The target was an ABM domain-containing protein from Planctomycetia.

Target sequence: MICLAVTFVIKPASEDRAADCFRRLMEHSQSEPGCRMYLFHRCPTDPRKFFVYEQYDDEDALQAHNNSAHYAHYVRQELPPLVESVDLEKYVPL

Starting nanobody binder, numbered sequentially along the chain: QVQLQESGGGLVQPGGSLRLSCSASGSIFRNSLIGWYRQALGKQRELVANITSGGTTIYIDSVKGRFTISRDNAKNMVYLQMNSLKPEDTAVYFCNAWWLAGAYSGRYKNYWGQGTQVTVSS

The predicted pose of the binder on its target:
């Protein structure tokens, strides 16, 4: 099992557009057979800060996510002009 | 300070060709999804094409078949070959580097170049 903890900082004035992208990305990702968890969160004290926790069965499931149409549309096309920075950390379960 | 630099813009007649280049530092280059955006006067900045470190490309429909994005990992360069140019391709073209799909753990920032003007006019 592969776990990803990803924090996004969004450019000022783009927060609502990013939230819409994240919500739709989450909906599609949760339908992937190999995706066990995909949940976006907003920081309650910083409107620019978002967090997603992701879990995949294995590397093939993660690859399927990265090659998906919704990944291409939201992560590769819609999000880049809205995002200031990303922190990504990869984990395995205990 | 400047992490991405574009070159190769200019004035060209309809049907002509230009090749845009984007140079990046090795650390930015290896860990980033690199792409080209354009912004015409009075319009929003739009994606043109991007390319992963593994060479997988995306193009918008209006440039597909005319533009080719490629990368040279040895030189830390990304290119946009623009053929069969039309007046509607007139814009400032920006190189962008941001989070690379499948990258290792770390901090990624969204980097933009300063832009290069492409003008397609008779």
């Amino acid at each position: 099992m592969i776990c990803l903890a990803v924090t996004f900082v969004i450019k000022p004035a783009s927060e609502d557009r990013a939230a819409d992208c994240f919500r739709r990305l989450m909906e599609h990702s949760q339908s992937e057979p190999g995706c066990r968890m995909y949940l976006f969160h907003r920081c309650p004290t910083d409107p620019r800060k978002f967090f997603v926790y992701e879990q995949y069965d294995d590397e093939d499931a993660l690859q399927a996510h990265n090659n998906s149409a919704h990944y291409a549309h939201y992560v590769r096309q819609e999000l880049p002009p809205l995002v200031e920075s990303v922190d990504l950390e990869k984990y395995v379960p205990l | 300070q400047v992490q991405l630099q574009e070159s190769g813009g200019g004035l060209v007649q309809p049907g002509g060709s230009l090749r845009l280049s984007c140079s990046a530092s090795g650390s930015i280059f290896r860990n980033s999804l690199i792409g080209w955006y354009r912004q015409a006067l009075g319009k929003q900045r739009e994606l043109v094409a991007n390319i992963t470190s593994g060479g997988t490309t995306i193009y918008i429909d209006s440039v597909k078949g005319r533009f080719t994005i490629s990368r040279d990992n040895a030189k830390n360069m990304v290119y946009l070959q623009m053929n069969s140019l039309k007046p509607e391709d007139t814009a400032v073209y920006f190189c962008n580097a941001w989070w690379l799909a499948g990258a290792y753990s770390g901090r990624y920032k969204n980097y933009w170049g300063q832009g290069t003007q492409v003008t397609v006019s008779s």

All structures and effects described here were computed, not determined by experiment.

## Step 1: Y108F and N110D

Binding after the CDR3 substitutions Y108F and N110D was predicted to be far worse than that of the starting design, which was kept. Y108 had made a backbone hydrogen bond with target V86, while N110 had bonded to the backbones of target P80, V83 and E84. The variant could not be placed reliably. Aspartate cannot donate hydrogen bonds as asparagine's amide does, which may have mattered.

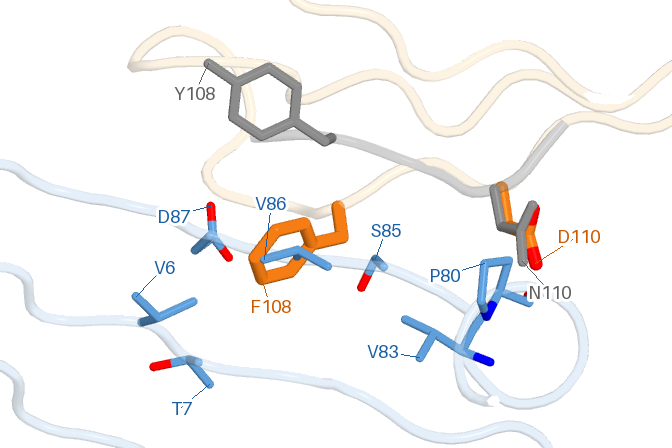
N110D and Y108F near target P80, V83 and V86, with the variant laid onto the earlier pose (old side chains gray, new ones orange, target residues blue). Dashes in these pictures mark polar contacts in a single prediction; a bond that most other predictions lack is treated as absent in the text.

## Step 2: N50W and N110R

With N50W in CDR2 and N110R in CDR3, the binder was expected to bind far less avidly, and the pair was dropped. N50 had hydrogen-bonded to target R76, including its backbone. No dependable pose emerged, but both new side chains were much larger and plausibly could not fit where a compact amide had approached the target's main chain.

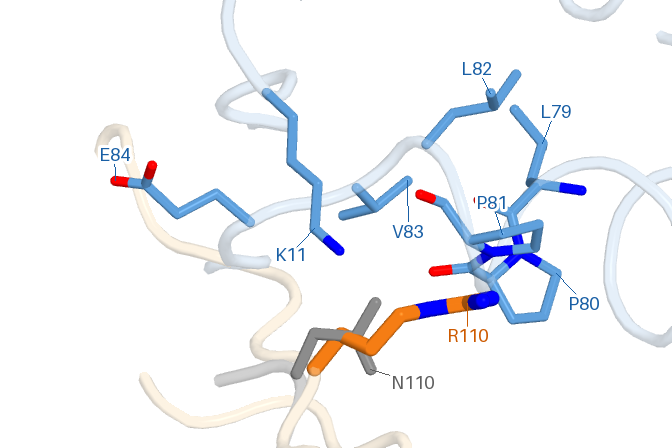
N110R near target P80, V83 and E84, with the variant laid onto the earlier pose.

## Step 3: G106A and K109S

The CDR3 substitutions G106A and K109S were computed to destabilize binding and were discarded. G106 had shared a backbone hydrogen bond with target L88, whereas K109 had only grazed target E84 and S85. The variant's position was uncertain. Glycine allows backbone shapes that other residues resist, so even a methyl group might have strained the loop.

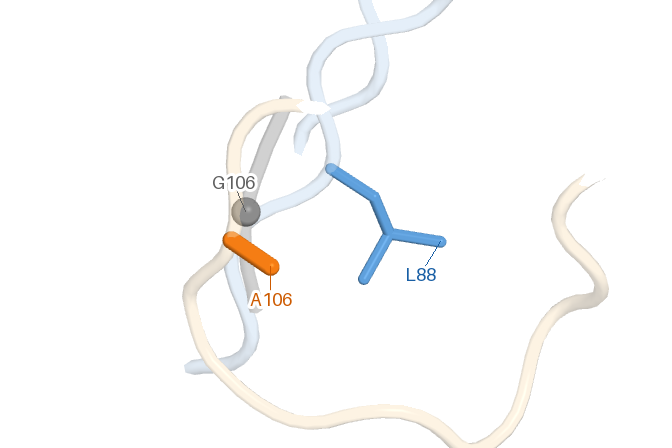
G106A beside target L88.

## Step 4: G102L and R107A

Binding after G102L and R107A, both in CDR3, was predicted to be worse, so the working design stood. G102 had hardly touched target N66, but R107 had lain against target D87 and formed a salt bridge with it. Alanine could not supply that charge, and leucine may have restricted the loop. Without a trustworthy pose, neither explanation could be preferred.

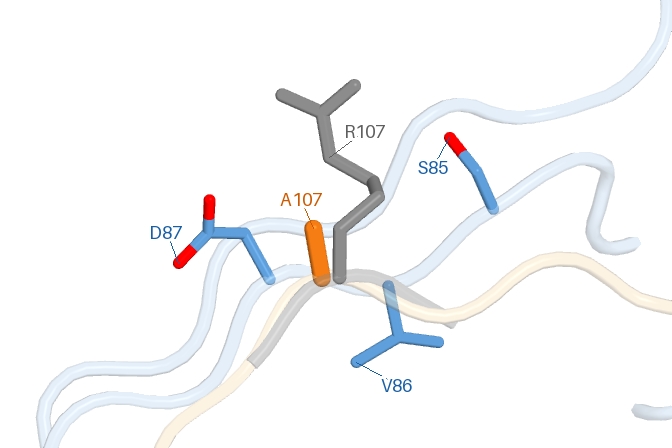
R107A near target S85, V86 and D87.

## Step 5: I58Y and A101R

With I58Y in CDR2 and A101R in CDR3, the binder was expected to bind more avidly, and this variant became the working design. Position 58 traded contacts with target A72 and R76 for packing against Q77. A101 had rested on target Y71, and arginine kept that contact, reached L4 and formed a salt bridge with E54.

Arginine's long, partly nonpolar chain and charged tip appeared well suited to this mixed site, although the two substitutions were not separated. The gain came despite binder N50 and T56 each losing a hydrogen bond to target R76.

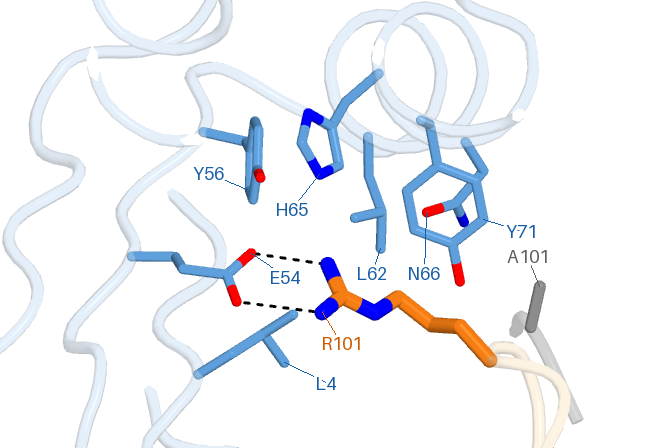
A101R among target L4, E54, N66 and Y71.

## Step 6: N50T and N110Q

The pair N50T in CDR2 and N110Q in CDR3 was computed to be strongly destabilizing for binding and was rejected. Both asparagines had bonded to the target's backbone, N50 at R76 and N110 at P80, V83 and E84. No reliable pose was found. The replacements were still polar, and glutamine even kept the amide, suggesting that exact reach mattered at one or both sites.

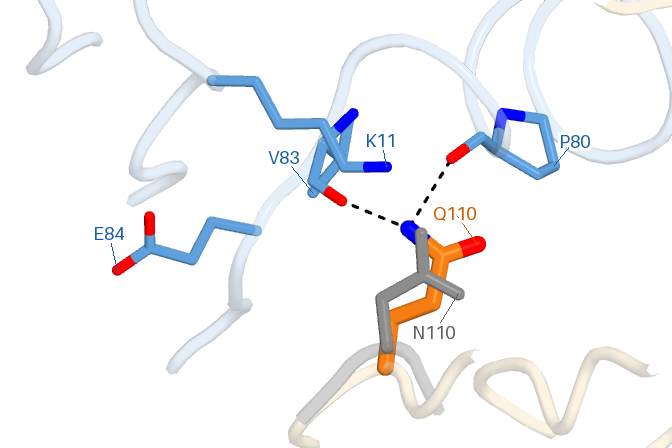
N110Q near target K11, P80, V83 and E84.

## Step 7: R101E and G106R

Binding after the CDR3 substitutions R101E and G106R was predicted to be far worse, and neither was retained. The variant had no well-defined placement. Glutamate replaced the arginine that had paired with target E54, probably turning attraction into repulsion. The other substitution added a long side chain where glycine had bonded to the backbone of target L88.

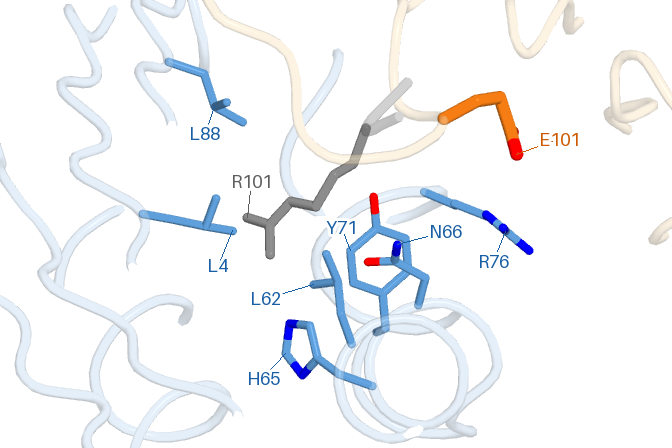
R101E near target L4, N66, Y71 and L88.

## Step 8: W99D and R107K

With W99D and R107K in CDR3, the binder was expected to bind far less avidly, leaving the working design unchanged. W99 had covered target F8, V86 and L88, and R107 had paired with D87. The new pose was uncertain. Lysine preserved the positive charge, so the likelier fault was a small, charged aspartate facing a hydrophobic patch.

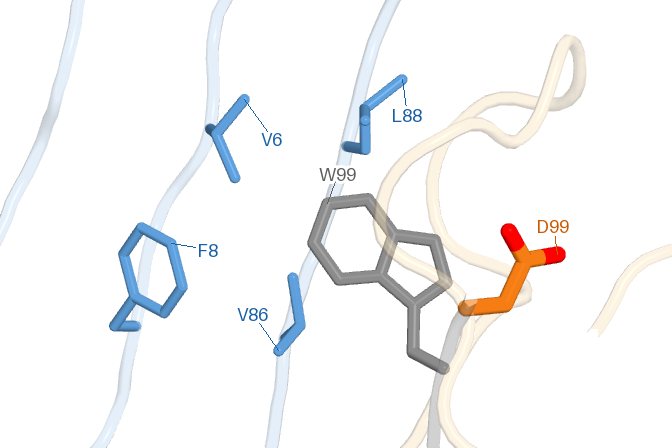
W99D facing target V6, F8, V86 and L88.

## Step 9: I34M and L100D

The substitutions I34M in CDR1 and L100D in CDR3 were computed to stabilize binding, and both entered the working design. Position 34 had no lasting target contact before or after, and position 100 only brushed target R76 in either form. A negative charge near that arginine might have helped, but no salt bridge appeared, and the contacts did not explain the gain.

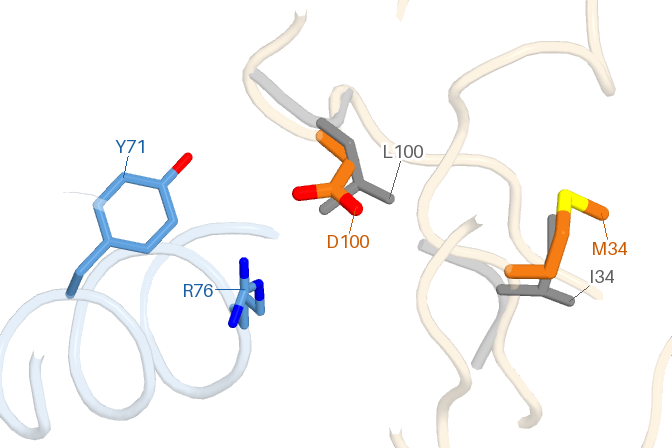
L100D and I34M, shown with target Y71 and R76.

## Step 10: G106I and Y108M

Binding after G106I and Y108M in CDR3 was predicted to be worse, and the pair was set aside. Both positions kept their backbone hydrogen bonds, 106 with target L88 and 108 with target V86, and binder R101 even gained contact with L88. The contacts therefore did not account for the decline, though a branched residue replacing glycine may have strained the loop.

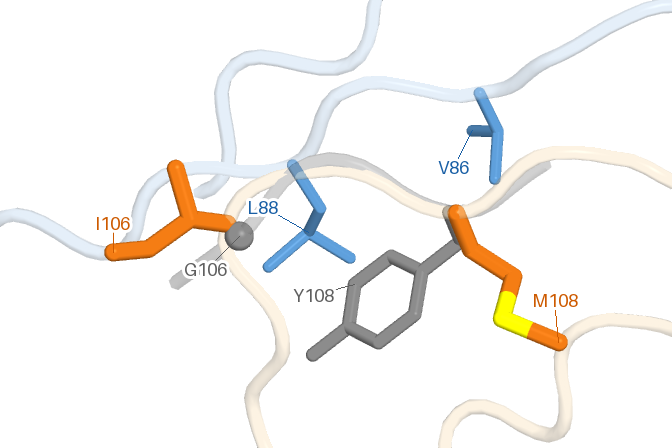
G106I and Y108M alongside target V86 and L88.

## Step 11: A103V and S105V

With A103V and S105V in CDR3, the binder was expected to bind more avidly, and both were carried forward. Position 103 remained without steady target contact. S105 had hydrogen-bonded to the backbone of target K90, whereas valine packed against L88 and K90, a plausible match for leucine and the nonpolar stem of lysine.

Elsewhere, binder Q44 gained a hydrogen bond to target R17, W99 reached V75 and R101 reached L88, while R107 no longer packed against D87. The benefit may thus have been spread across the interface.

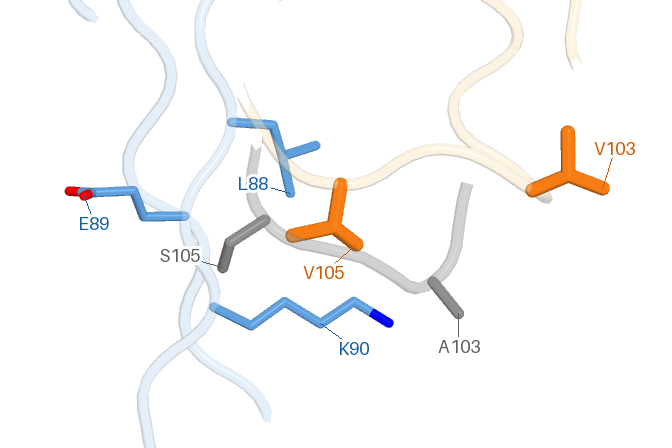
S105V and A103V near target L88, E89 and K90.

## Step 12: V105S and Y108M

The CDR3 substitutions V105S and Y108M were computed to be roughly neutral for binding, and the working design was retained. Serine gave up valine's packing and only skimmed target L88, while methionine preserved the backbone bond to target V86. Binder R107 regained packing on D87, and W99 lost V75. Unless opposing effects cancelled, neither the valine nor the tyrosine ring was essential.

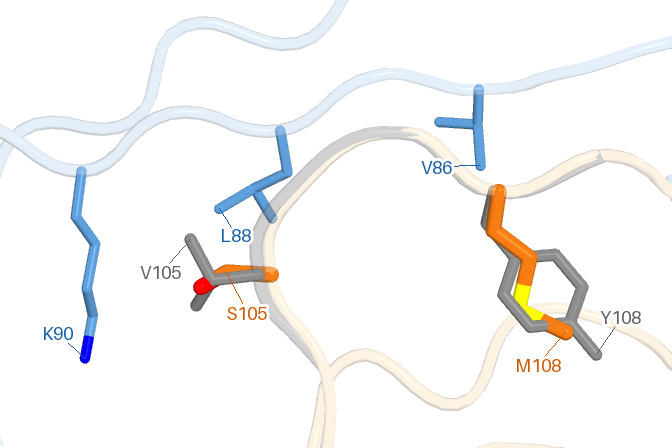
Y108M and V105S near target V86, L88 and K90.

## Step 13: W99P and R107K

Binding after W99P and R107K in CDR3 was predicted to be far worse, and the variant was abandoned. Tryptophan had spanned target F8, V75, V86 and L88, but proline reached only V86. Lysine packed on target D87, which arginine by then scarcely touched. Binder W98 lost its bond to the V75 backbone and T52 its contact with R76, while Y37 and N50 gained bonds to R76. The loss of hydrophobic coverage was the likeliest cause.

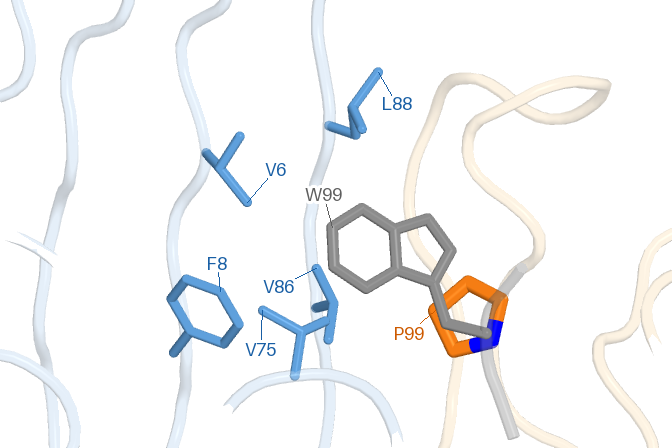
W99P facing target F8, V75, V86 and L88.

## Step 14: L33E and Y104D

With L33E in CDR1 and Y104D in CDR3, the binder was expected to bind far less avidly, and neither was adopted. Glutamate kept leucine's packing on target R76 and added a salt bridge, while position 104, previously without steady contact, grazed target L88.

Binder Y37 gained contacts with R76 and P80, but N50 lost its bond to the R76 backbone, T52 its packing on R76 and Y58 its packing on Q77. The new charge pair may have disturbed more than it contributed, though Y104D could also have been responsible.

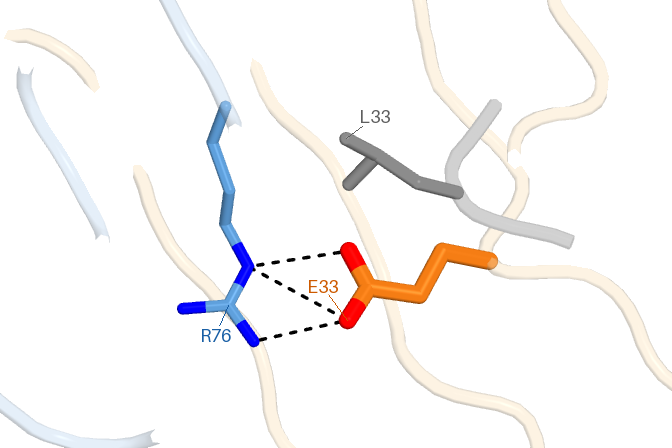
L33E beside target R76.

## Step 15: V105S and G106I

The CDR3 pair V105S and G106I was computed to be strongly destabilizing for binding and was not kept. Serine again shed valine's packing on target L88 and K90, while isoleucine maintained the backbone bond to L88. Binder Q44 lost its bond to R17, although R101 gained L4 and Y104 gained K90. Because V105S had been tolerated alongside Y108M, the comparison pointed to G106I, consistent with a need for glycine's small size or flexibility.

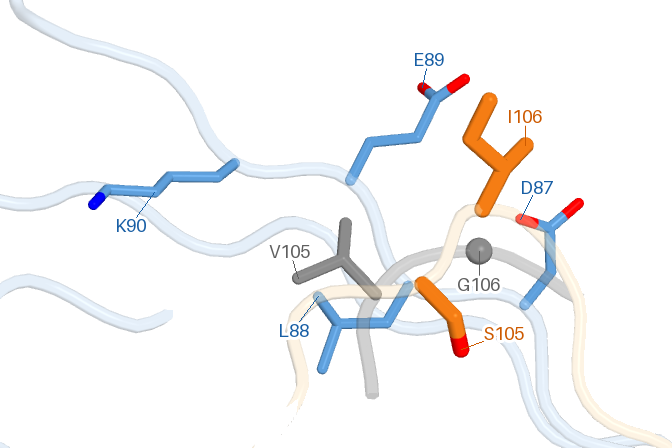
G106I and V105S near target D87, L88, E89 and K90.

## Step 16: N96Q and W99L

Binding after N96Q and W99L in CDR3 was predicted to be far worse, so the working design stayed. Position 96 made only glancing contact with target P80 before and after. Leucine at 99 held on to target V86 but lost F8, V75 and L88, and renewed packing of binder R107 on D87 did not compensate. Hydrophobicity alone seemed insufficient without the breadth of tryptophan's rings.

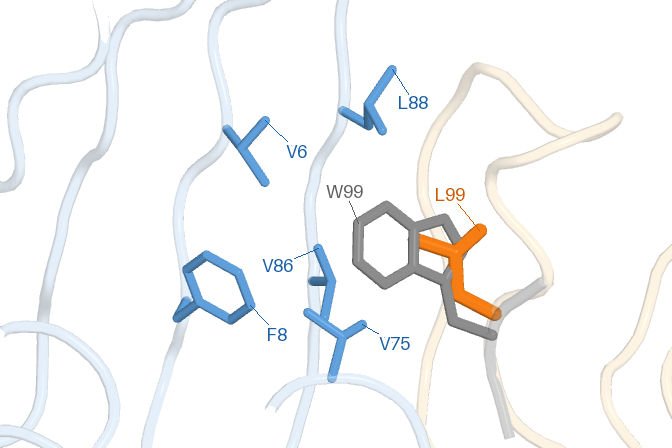
W99L facing target F8, V75, V86 and L88.

## The final design

The best design was that of step 11, carrying I34M, I58Y, L100D, A101R, A103V and S105V. It was predicted to bind far better than the starting nanobody, with moderate confidence in the modelled interface.

Final sequence: QVQLQESGGGLVQPGGSLRLSCSASGSIFRNSLMGWYRQALGKQRELVANITSGGTTYYIDSVKGRFTISRDNAKNMVYLQMNSLKPEDTAVYFCNAWWDRGVYVGRYKNYWGQGTQVTVSS

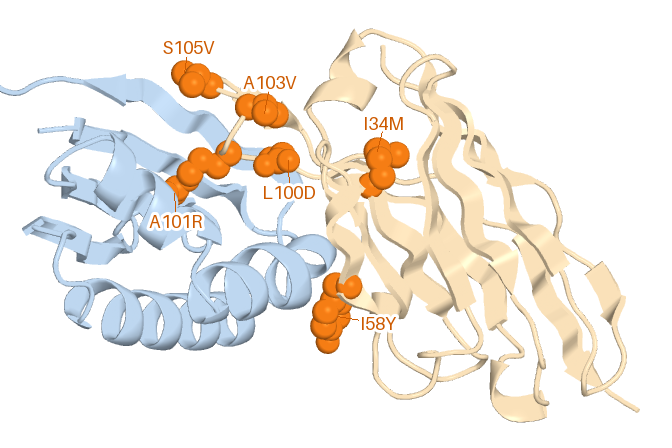
The final complex, with the target pale blue, the binder pale orange and side chains that differ from the start as orange spheres.

Along the target strand from E84 to K90, the predictions favored backbone pairing by binder positions 106, 108 and 110. They preferred glycine at 106 and asparagine at 110, whose amide suited the backbone of target P80 and V83. They also favored a broad aromatic residue at 99 over target F8, V75, V86 and L88, and arginine at 101 to pair with target E54 while packing on Y71. Positions 105 and 108 appeared more tolerant.

Around the target's helical residues V75 to P81, the favored design used L33 and T52 against R76, N50 for its backbone, and L47 and Y58 against Q77. Binder Y37, W98 and W112, never varied, covered target P80 and P81.

The predictions disfavored smaller residues at 99, a side chain at 106, replacement of the asparagines at 50 and 110, and negative charge at 101 or 33, even when the latter formed a salt bridge. Since every substitution was tested with a partner, these preferences remained inferences, best supported where different pairs agreed.